The target was an Hpt domain-containing protein from a Bacteroidota bacterium.

Target sequence: MHTNLDYLRKVTESNEDMMKELIVIFKDQSLQLMDQLTGALQNKDWKAIAQLAHKAKSNVAVMGMQEMADELKKLELWAREQKNTEEYGKIIEKYKLVTQEALNELKEYLI

Starting nanobody (numbered sequentially along the chain): DVQLQASGGGSVQAGGSLRLSCVASQNIFTFVLMGWYRQVPGSQRERVALIAQDFTNYAGSVEGRFTISRDNAKNSIYLQMNNLKPEDSAVYYCRAGKGGTYWGQGTQVTVSS

Modelled complex:
Amino acid sequence: MHTNLDYLRKVTESNEDMMKELIVIFKDQSLQLMDQLTGALQNKDWKAIAQLAHKAKSNVAVMGMQEMADELKKLELWAREQKNTEEYGKIIEKYKLVTQEALNELKEYLI
Amino acid sequence: DVQLQASGGGSVQAGGSLRLSCVASQNIFTFVLMGWYRQVPGSQRERVALIAQDFTNYAGSVEGRFTISRDNAKNSIYLQMNNLKPEDSAVYYCRAGKGGTYWGQGTQVTVSS
Repeated sequence: MHTNLDYLRKVTESNEDMMKELIVIFKDQSLQLMDQLTGALQNKDWKAIAQLAHKAKSNVAVMGMQEMADELKKLELWAREQKNTEEYGKIIEKYKLVTQEALNELKEYLI
Repeated sequence: DVQLQASGGGSVQAGGSLRLSCVASQNIFTFVLMGWYRQVPGSQRERVALIAQDFTNYAGSVEGRFTISRDNAKNSIYLQMNNLKPEDSAVYYCRAGKGGTYWGQGTQVTVSS
């Protein structure tokens, strides 16, 4: 599993309403960020990629997705310096795949 | 039981600024998630901003204009509201989670054109 429900329970002190609210926010932000990152890459807008990667890093970290958060941190830092731009597409596609799988893991909380 | 006291509302003209405060009766660094919500009459309460140790989150309609922050030493969270618009007029509520959900009393924000 990409998500860490034990972490989310610690963060919310097992408050089910707050867990559901955080999961809904994660879904809504993820859908927006996946679209915005794809657009920023197509436009070669490196400053936007850095800002969006920062937001995406924070979004996945709340769900305990540490490996994805580490990759998004790397993307953020690279985009600030406009380095390794050929690697951005791979990280963004991994973000989209991993996040979609995470949403499937969490779908019971979205009902 | 945790008590939350919201203050700082008022009337301003469009383009103005206000700063909301929410003071907790207990030490807030044990709270993981706190935030601000707003409600206009006849509508559901909507999220404005959330803060945890590792992230902040804003509703799209306020992003770039509002900033949430927390001061654990003062047991407080804040909402700095800049470039206010008439559509920001609402009663603003603070919220905190700690084993349950706690709400502050509302503070009215009125933005005139």

All structures and outcomes here were computed rather than measured, with each effect judged from a predicted interface.

Trial 1 made the substitution K98R in the binder's CDR3, where Lys98 had grazed the target's Glu13. The variant was expected to bind about as well as the starting design, which remained the baseline. Arg98 brushed the target's Thr12 and Glu13, probably preserving a loose attraction to this acidic loop.

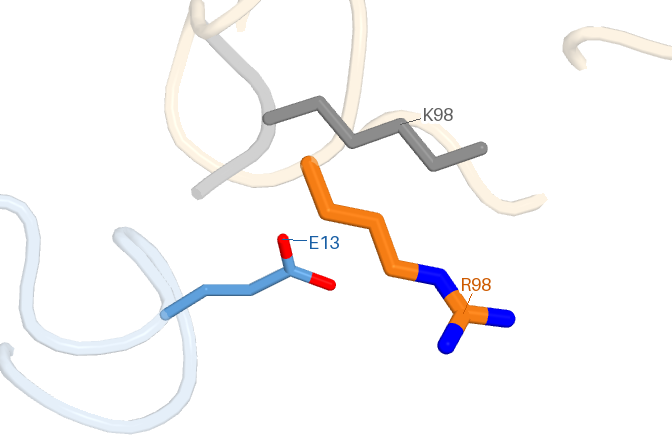
K98R beside target Glu13, with the old side chain in gray, the new one in orange and target residues in blue. In every panel, a dashed line is a polar contact in that particular model; a bond that most other predictions lack is treated as absent in the text.

Trial 2 replaced the same lysine, near target Glu13, with K98N. A weaker binder was expected. The complex could not be modelled reliably, but the contrast with arginine suggested that a long, positive side chain helped here.

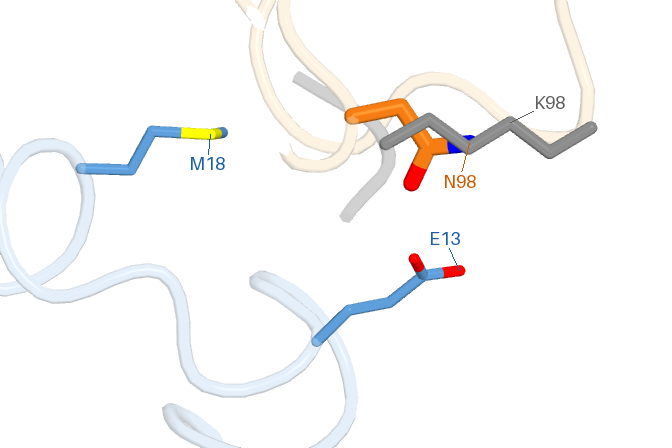
K98N with target Glu13 and Met18.

Trial 3 combined R95M and G100N in CDR3. Arg95 had formed a salt bridge with target Glu21, while Gly100 lay lightly against target Asn15 and Met18. This pair was expected to weaken binding. Its placement was uncertain; losing the salt bridge was a plausible cause, though either substitution could have contributed.

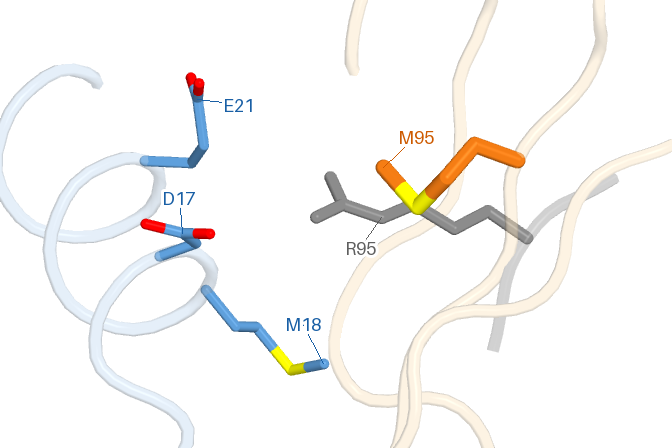
R95M with target Asp17, Met18 and Glu21.

Trial 4 changed the arginine paired with target Glu21 on its own, through R95Y. The result was expected to be a weaker binder. No dependable binding arrangement emerged, probably because neutral tyrosine could not replace the charge pairing.

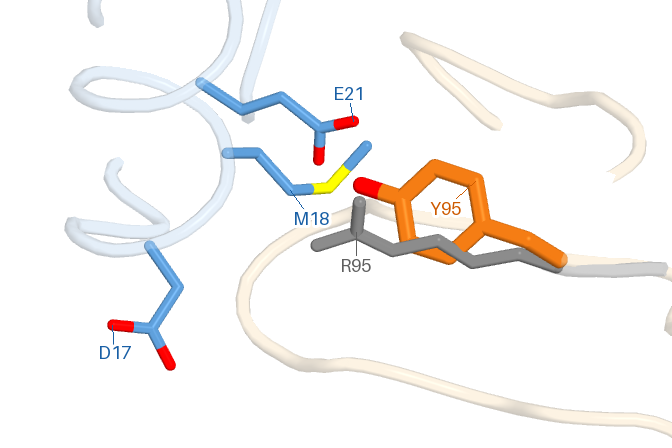
R95Y laid onto the earlier design's pose, with target Asp17, Met18 and Glu21.

Trial 5 brought together V32F in CDR1 and T56I in CDR2. Val32 had rested against target Val11, and Thr56 had no consistent contact. The variant was expected to be a much stronger binder and became the baseline. Phe32 reached the target's Val11, Thr12, Leu22 and Val62, whereas Ile56 only skimmed Gln29. The binder's Phe55 also gained contact with target Gln29 and Asn59, and its Lys98 with target Val11. The ring's coverage of a largely hydrophobic patch was the likeliest explanation, although neither substitution was tried alone.

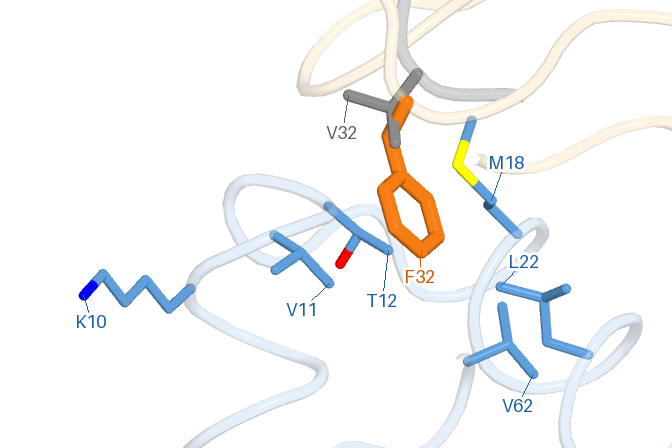
V32F with target Val11, Thr12, Leu22 and Val62.

Trial 6 tested F55M in CDR2, where the phenylalanine lay across the target's Ile25, Gln29, Ser58, Asn59 and Val62. Expected to be a stronger binder, this design became the baseline, carrying V32F, T56I and F55M. Met55 kept the contacts with Ile25, Ser58 and Val62 but left the polar Gln29 and Asn59, and binder Lys98 lost a contact with target Thr12. A flexible chain may have fitted between the helical side chains more comfortably than a rigid ring.

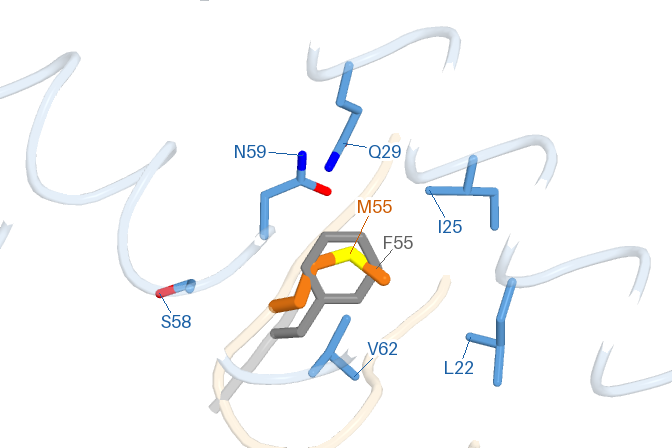
F55M with target Ile25, Gln29, Ser58, Asn59 and Val62.

Trial 7 paired A52G in CDR2 with R95P. Ala52 had just reached target Leu22 and Val62, and Arg95 held the salt bridge to target Glu21. Binding was expected to be much weaker, and the model could not place the nanobody with confidence. Proline removed the charge and may have distorted the base of CDR3, while glycine may have loosened CDR2.

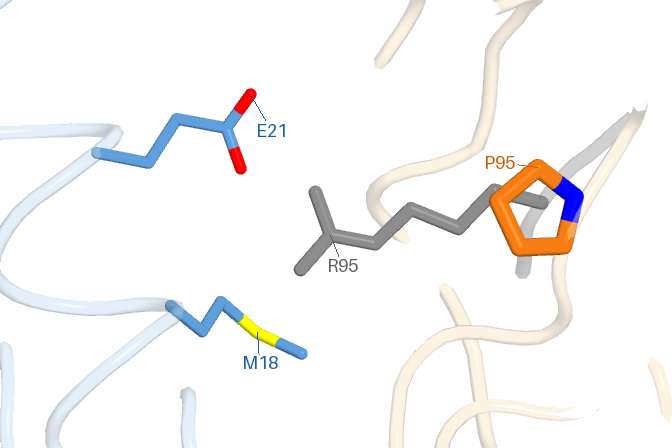
R95P laid onto the earlier design's pose, with target Met18 and Glu21.

Trial 8 introduced L50Y and N57R in CDR2. Both original residues leaned on target Ile25, and Asn57 also touched and hydrogen-bonded to target Gln29. A much weaker binder was expected. With no trustworthy complex to inspect, crowding of Ile25 by the larger side chains was only a possible explanation.

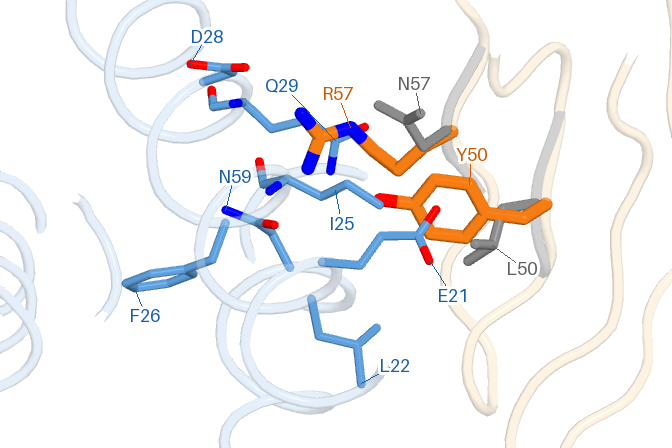
L50Y and N57R laid onto the earlier design's pose, with target residues including Leu22, Ile25 and Gln29.

Trial 9 made A52Q and I56M, at positions in slight contact with the target: Ala52 with Leu22 and Val62, and Ile56 with Gln29. This variant was expected to bind far more weakly than the baseline. Gln52 pressed against Leu22, and Met56 found no lasting partner. Elsewhere, the binder's framework Arg47 lost a salt bridge to target Glu21, and its Met55 lost contact with target Ile25. A larger polar residue in this hydrophobic spot may have displaced its neighbors, though I56M could have shared responsibility.

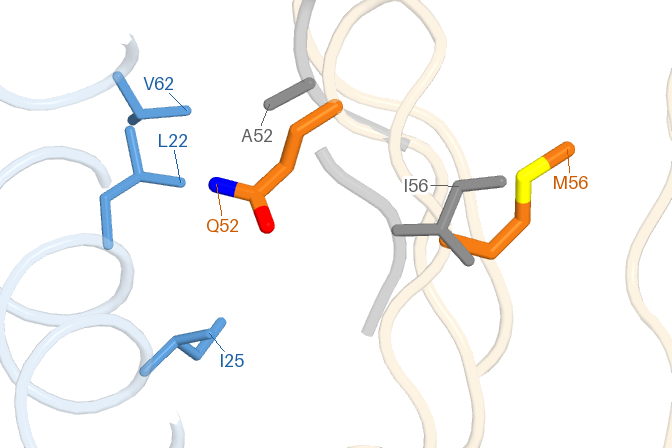
A52Q and I56M with target Leu22, Ile25 and Val62.

Trial 10 combined M55I with R95S. Met55 had nestled among target Ile25, Ser58 and Val62, while Arg95 paired with target Glu21. The design was expected to be a much weaker binder, and its position on the target was unresolved. Loss of the salt bridge probably contributed, so the effect of branched isoleucine at 55 remained unknown.

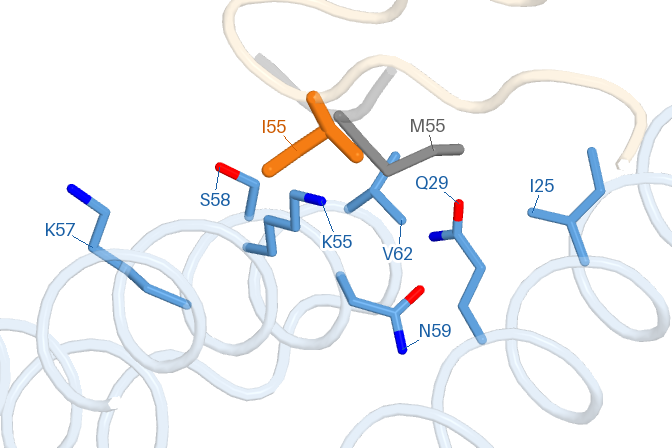
M55I laid onto the earlier design's pose, with target residues including Ile25, Ser58 and Val62.

Trial 11 joined N57L to R95T, replacing the binder's hydrogen-bond partner for target Gln29 and a salt-bridge partner for target Glu21. Much weaker binding was expected. The modelled complex was unreliable, but leucine could not supply that hydrogen bond, nor threonine that charge, and either loss could have mattered.

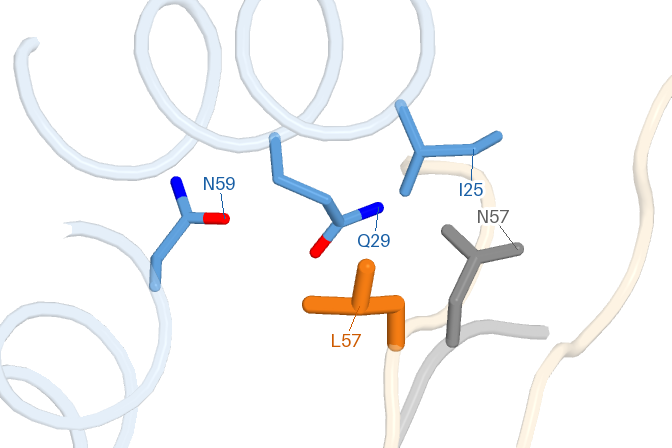
N57L with target Ile25, Gln29 and Asn59.

Trial 12 tried Q53K in CDR2 together with K98R. Gln53 had hydrogen-bonded to target Tyr7 and touched target Val62, and Lys98 lay against target Glu13. The pair was expected to leave binding about the same, and was not carried forward. Lys53 kept a hydrogen bond to Tyr7 without the Val62 contact, while Arg98 added a salt bridge to Glu13. That bridge may have been too exposed to water to add much.

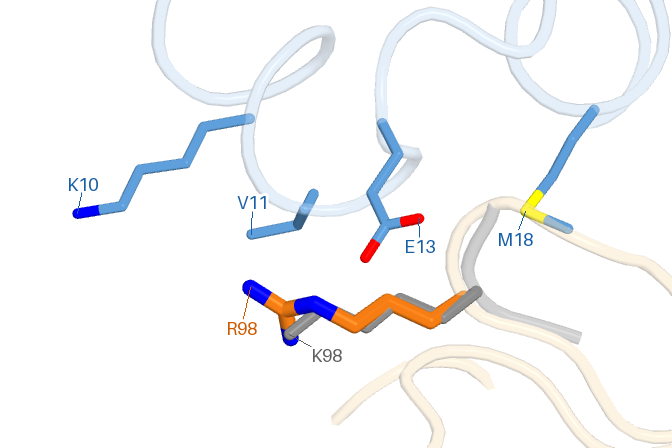
K98R with target Lys10, Val11, Glu13 and Met18.

Trial 13 made L33E in CDR1 and L50I in CDR2. Leu33 had covered target Met18 and Leu22, and Leu50 sat against target Ile25. The outcome was expected to be a weaker binder. Ile50 still met Ile25, but Glu33 kept only Met18 and brought a negative charge close to target Glu21. Repulsion and lost hydrophobic contact made L33E the more likely cause.

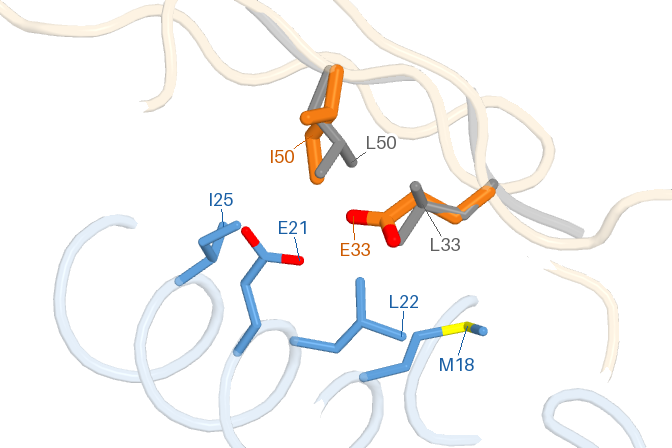
L33E and L50I with target Met18, Glu21, Leu22 and Ile25.

Trial 14 used Q53G to remove the side chain that engaged target Tyr7 and Val62. No appreciable change in binding was expected, and the baseline stood. Gly53 made no persistent contact, suggesting that the hydrogen bond to Tyr7 contributed little.

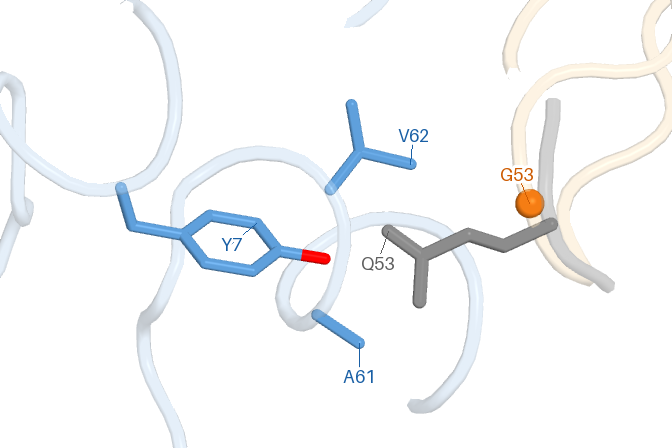
Q53G with target Tyr7, Ala61 and Val62.

Trial 15 introduced G97D and G99L in CDR3. Gly97 had grazed target Met18, and the backbone of Gly99 hydrogen-bonded to target Asn15. This was expected to be a far weaker binder. No convincing complex was obtained. The loop may have needed glycine's small size and flexibility, or aspartate may have been unwelcome near the target's acidic residues.

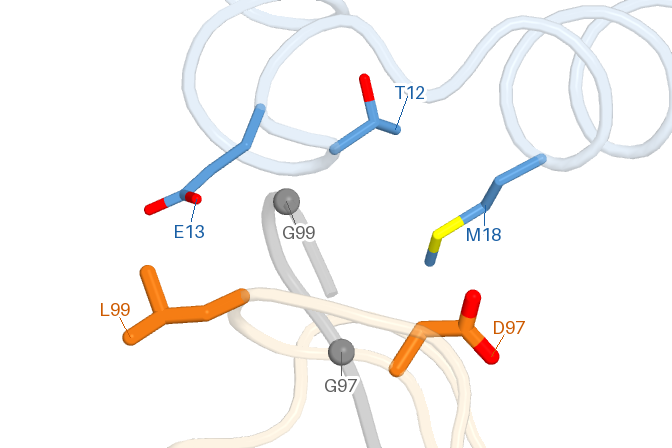
G97D and G99L with target Thr12, Glu13 and Met18.

Trial 16 added a hydroxyl, through F32Y, to the ring lying against target Val11, Thr12, Leu22 and Val62. The expectation was a much weaker binder. Tyr32 kept Val11 and Leu22 and reached target Tyr7, but left Thr12 and Val62. Binder Gln53 also settled against Tyr7, while binder Arg47 lost its salt bridge to target Glu21 and binder Met55 lost target Ser58. The hydroxyl probably suited this snug, nonpolar patch poorly and shifted the interface.

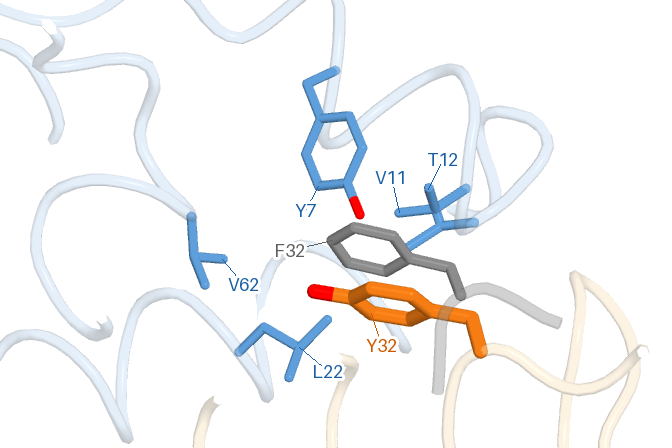
F32Y with target Tyr7, Val11, Thr12, Leu22 and Val62.

Trial 17 made T101Q in CDR3, where Thr101 hydrogen-bonded to target Asn15. The variant was expected to be neither a stronger nor a weaker binder, and was not kept. Gln101 bonded to target Glu13 instead, plausibly an even exchange. Binder Arg47 gained closer contact with target Glu21, while binder Phe32 lost target Leu22 and Val62; the contacts did not explain why that loss carried no evident cost.

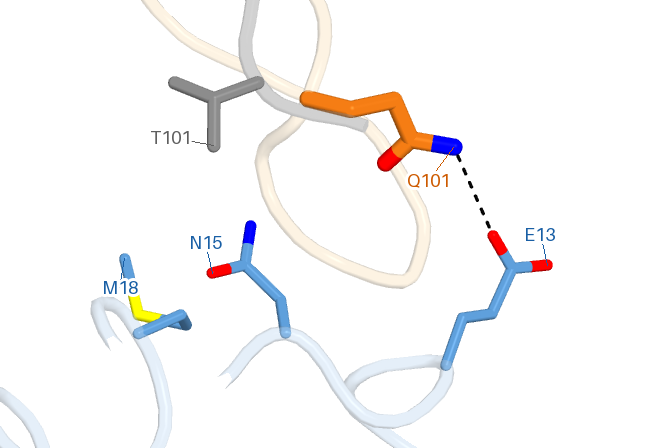
T101Q with target Glu13, Asn15 and Met18.

The best design overall came from trial 6, carried V32F, F55M and T56I, and was expected to be a much stronger binder than the starting nanobody, with a confidently modelled interface.

Final sequence: DVQLQASGGGSVQAGGSLRLSCVASQNIFTFFLMGWYRQVPGSQRERVALIAQDMINYAGSVEGRFTISRDNAKNSIYLQMNNLKPEDSAVYYCRAGKGGTYWGQGTQVTVSS

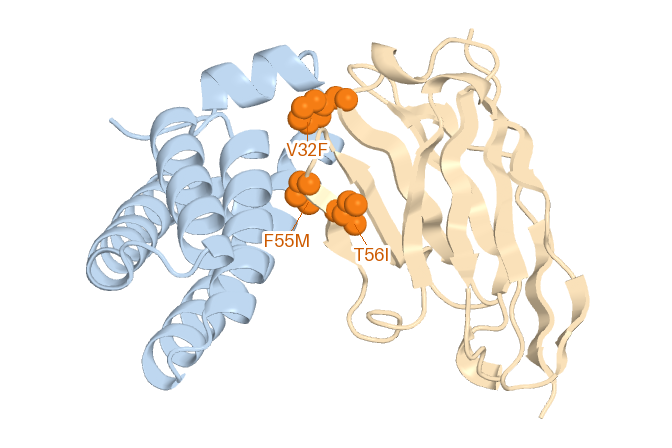
The final complex, with the target in pale blue, the binder in pale orange and side chains that differ from the start as orange spheres.

The predictions favored nonpolar coverage of the target's Val11, Met18, Leu22, Ile25 and Val62, supplied by the binder's Phe32, Leu33, Leu50 and Met55. Phenylalanine was preferred to tyrosine at 32, and methionine to phenylalanine at 55. They also favored positive charge facing the target's glutamates: Arg95 at Glu21, supported by framework Arg47 and a hydrogen bond from Tyr37, and lysine or arginine at 98 near Glu13. Binder positions 53 and 101 tolerated the changes tried. On the less certain evidence of paired substitutions, the predictions favored keeping the binder's Ala52, Asn57 and CDR3 glycines, and avoiding extra bulk beside target Ile25 or an acidic side chain near target Glu21.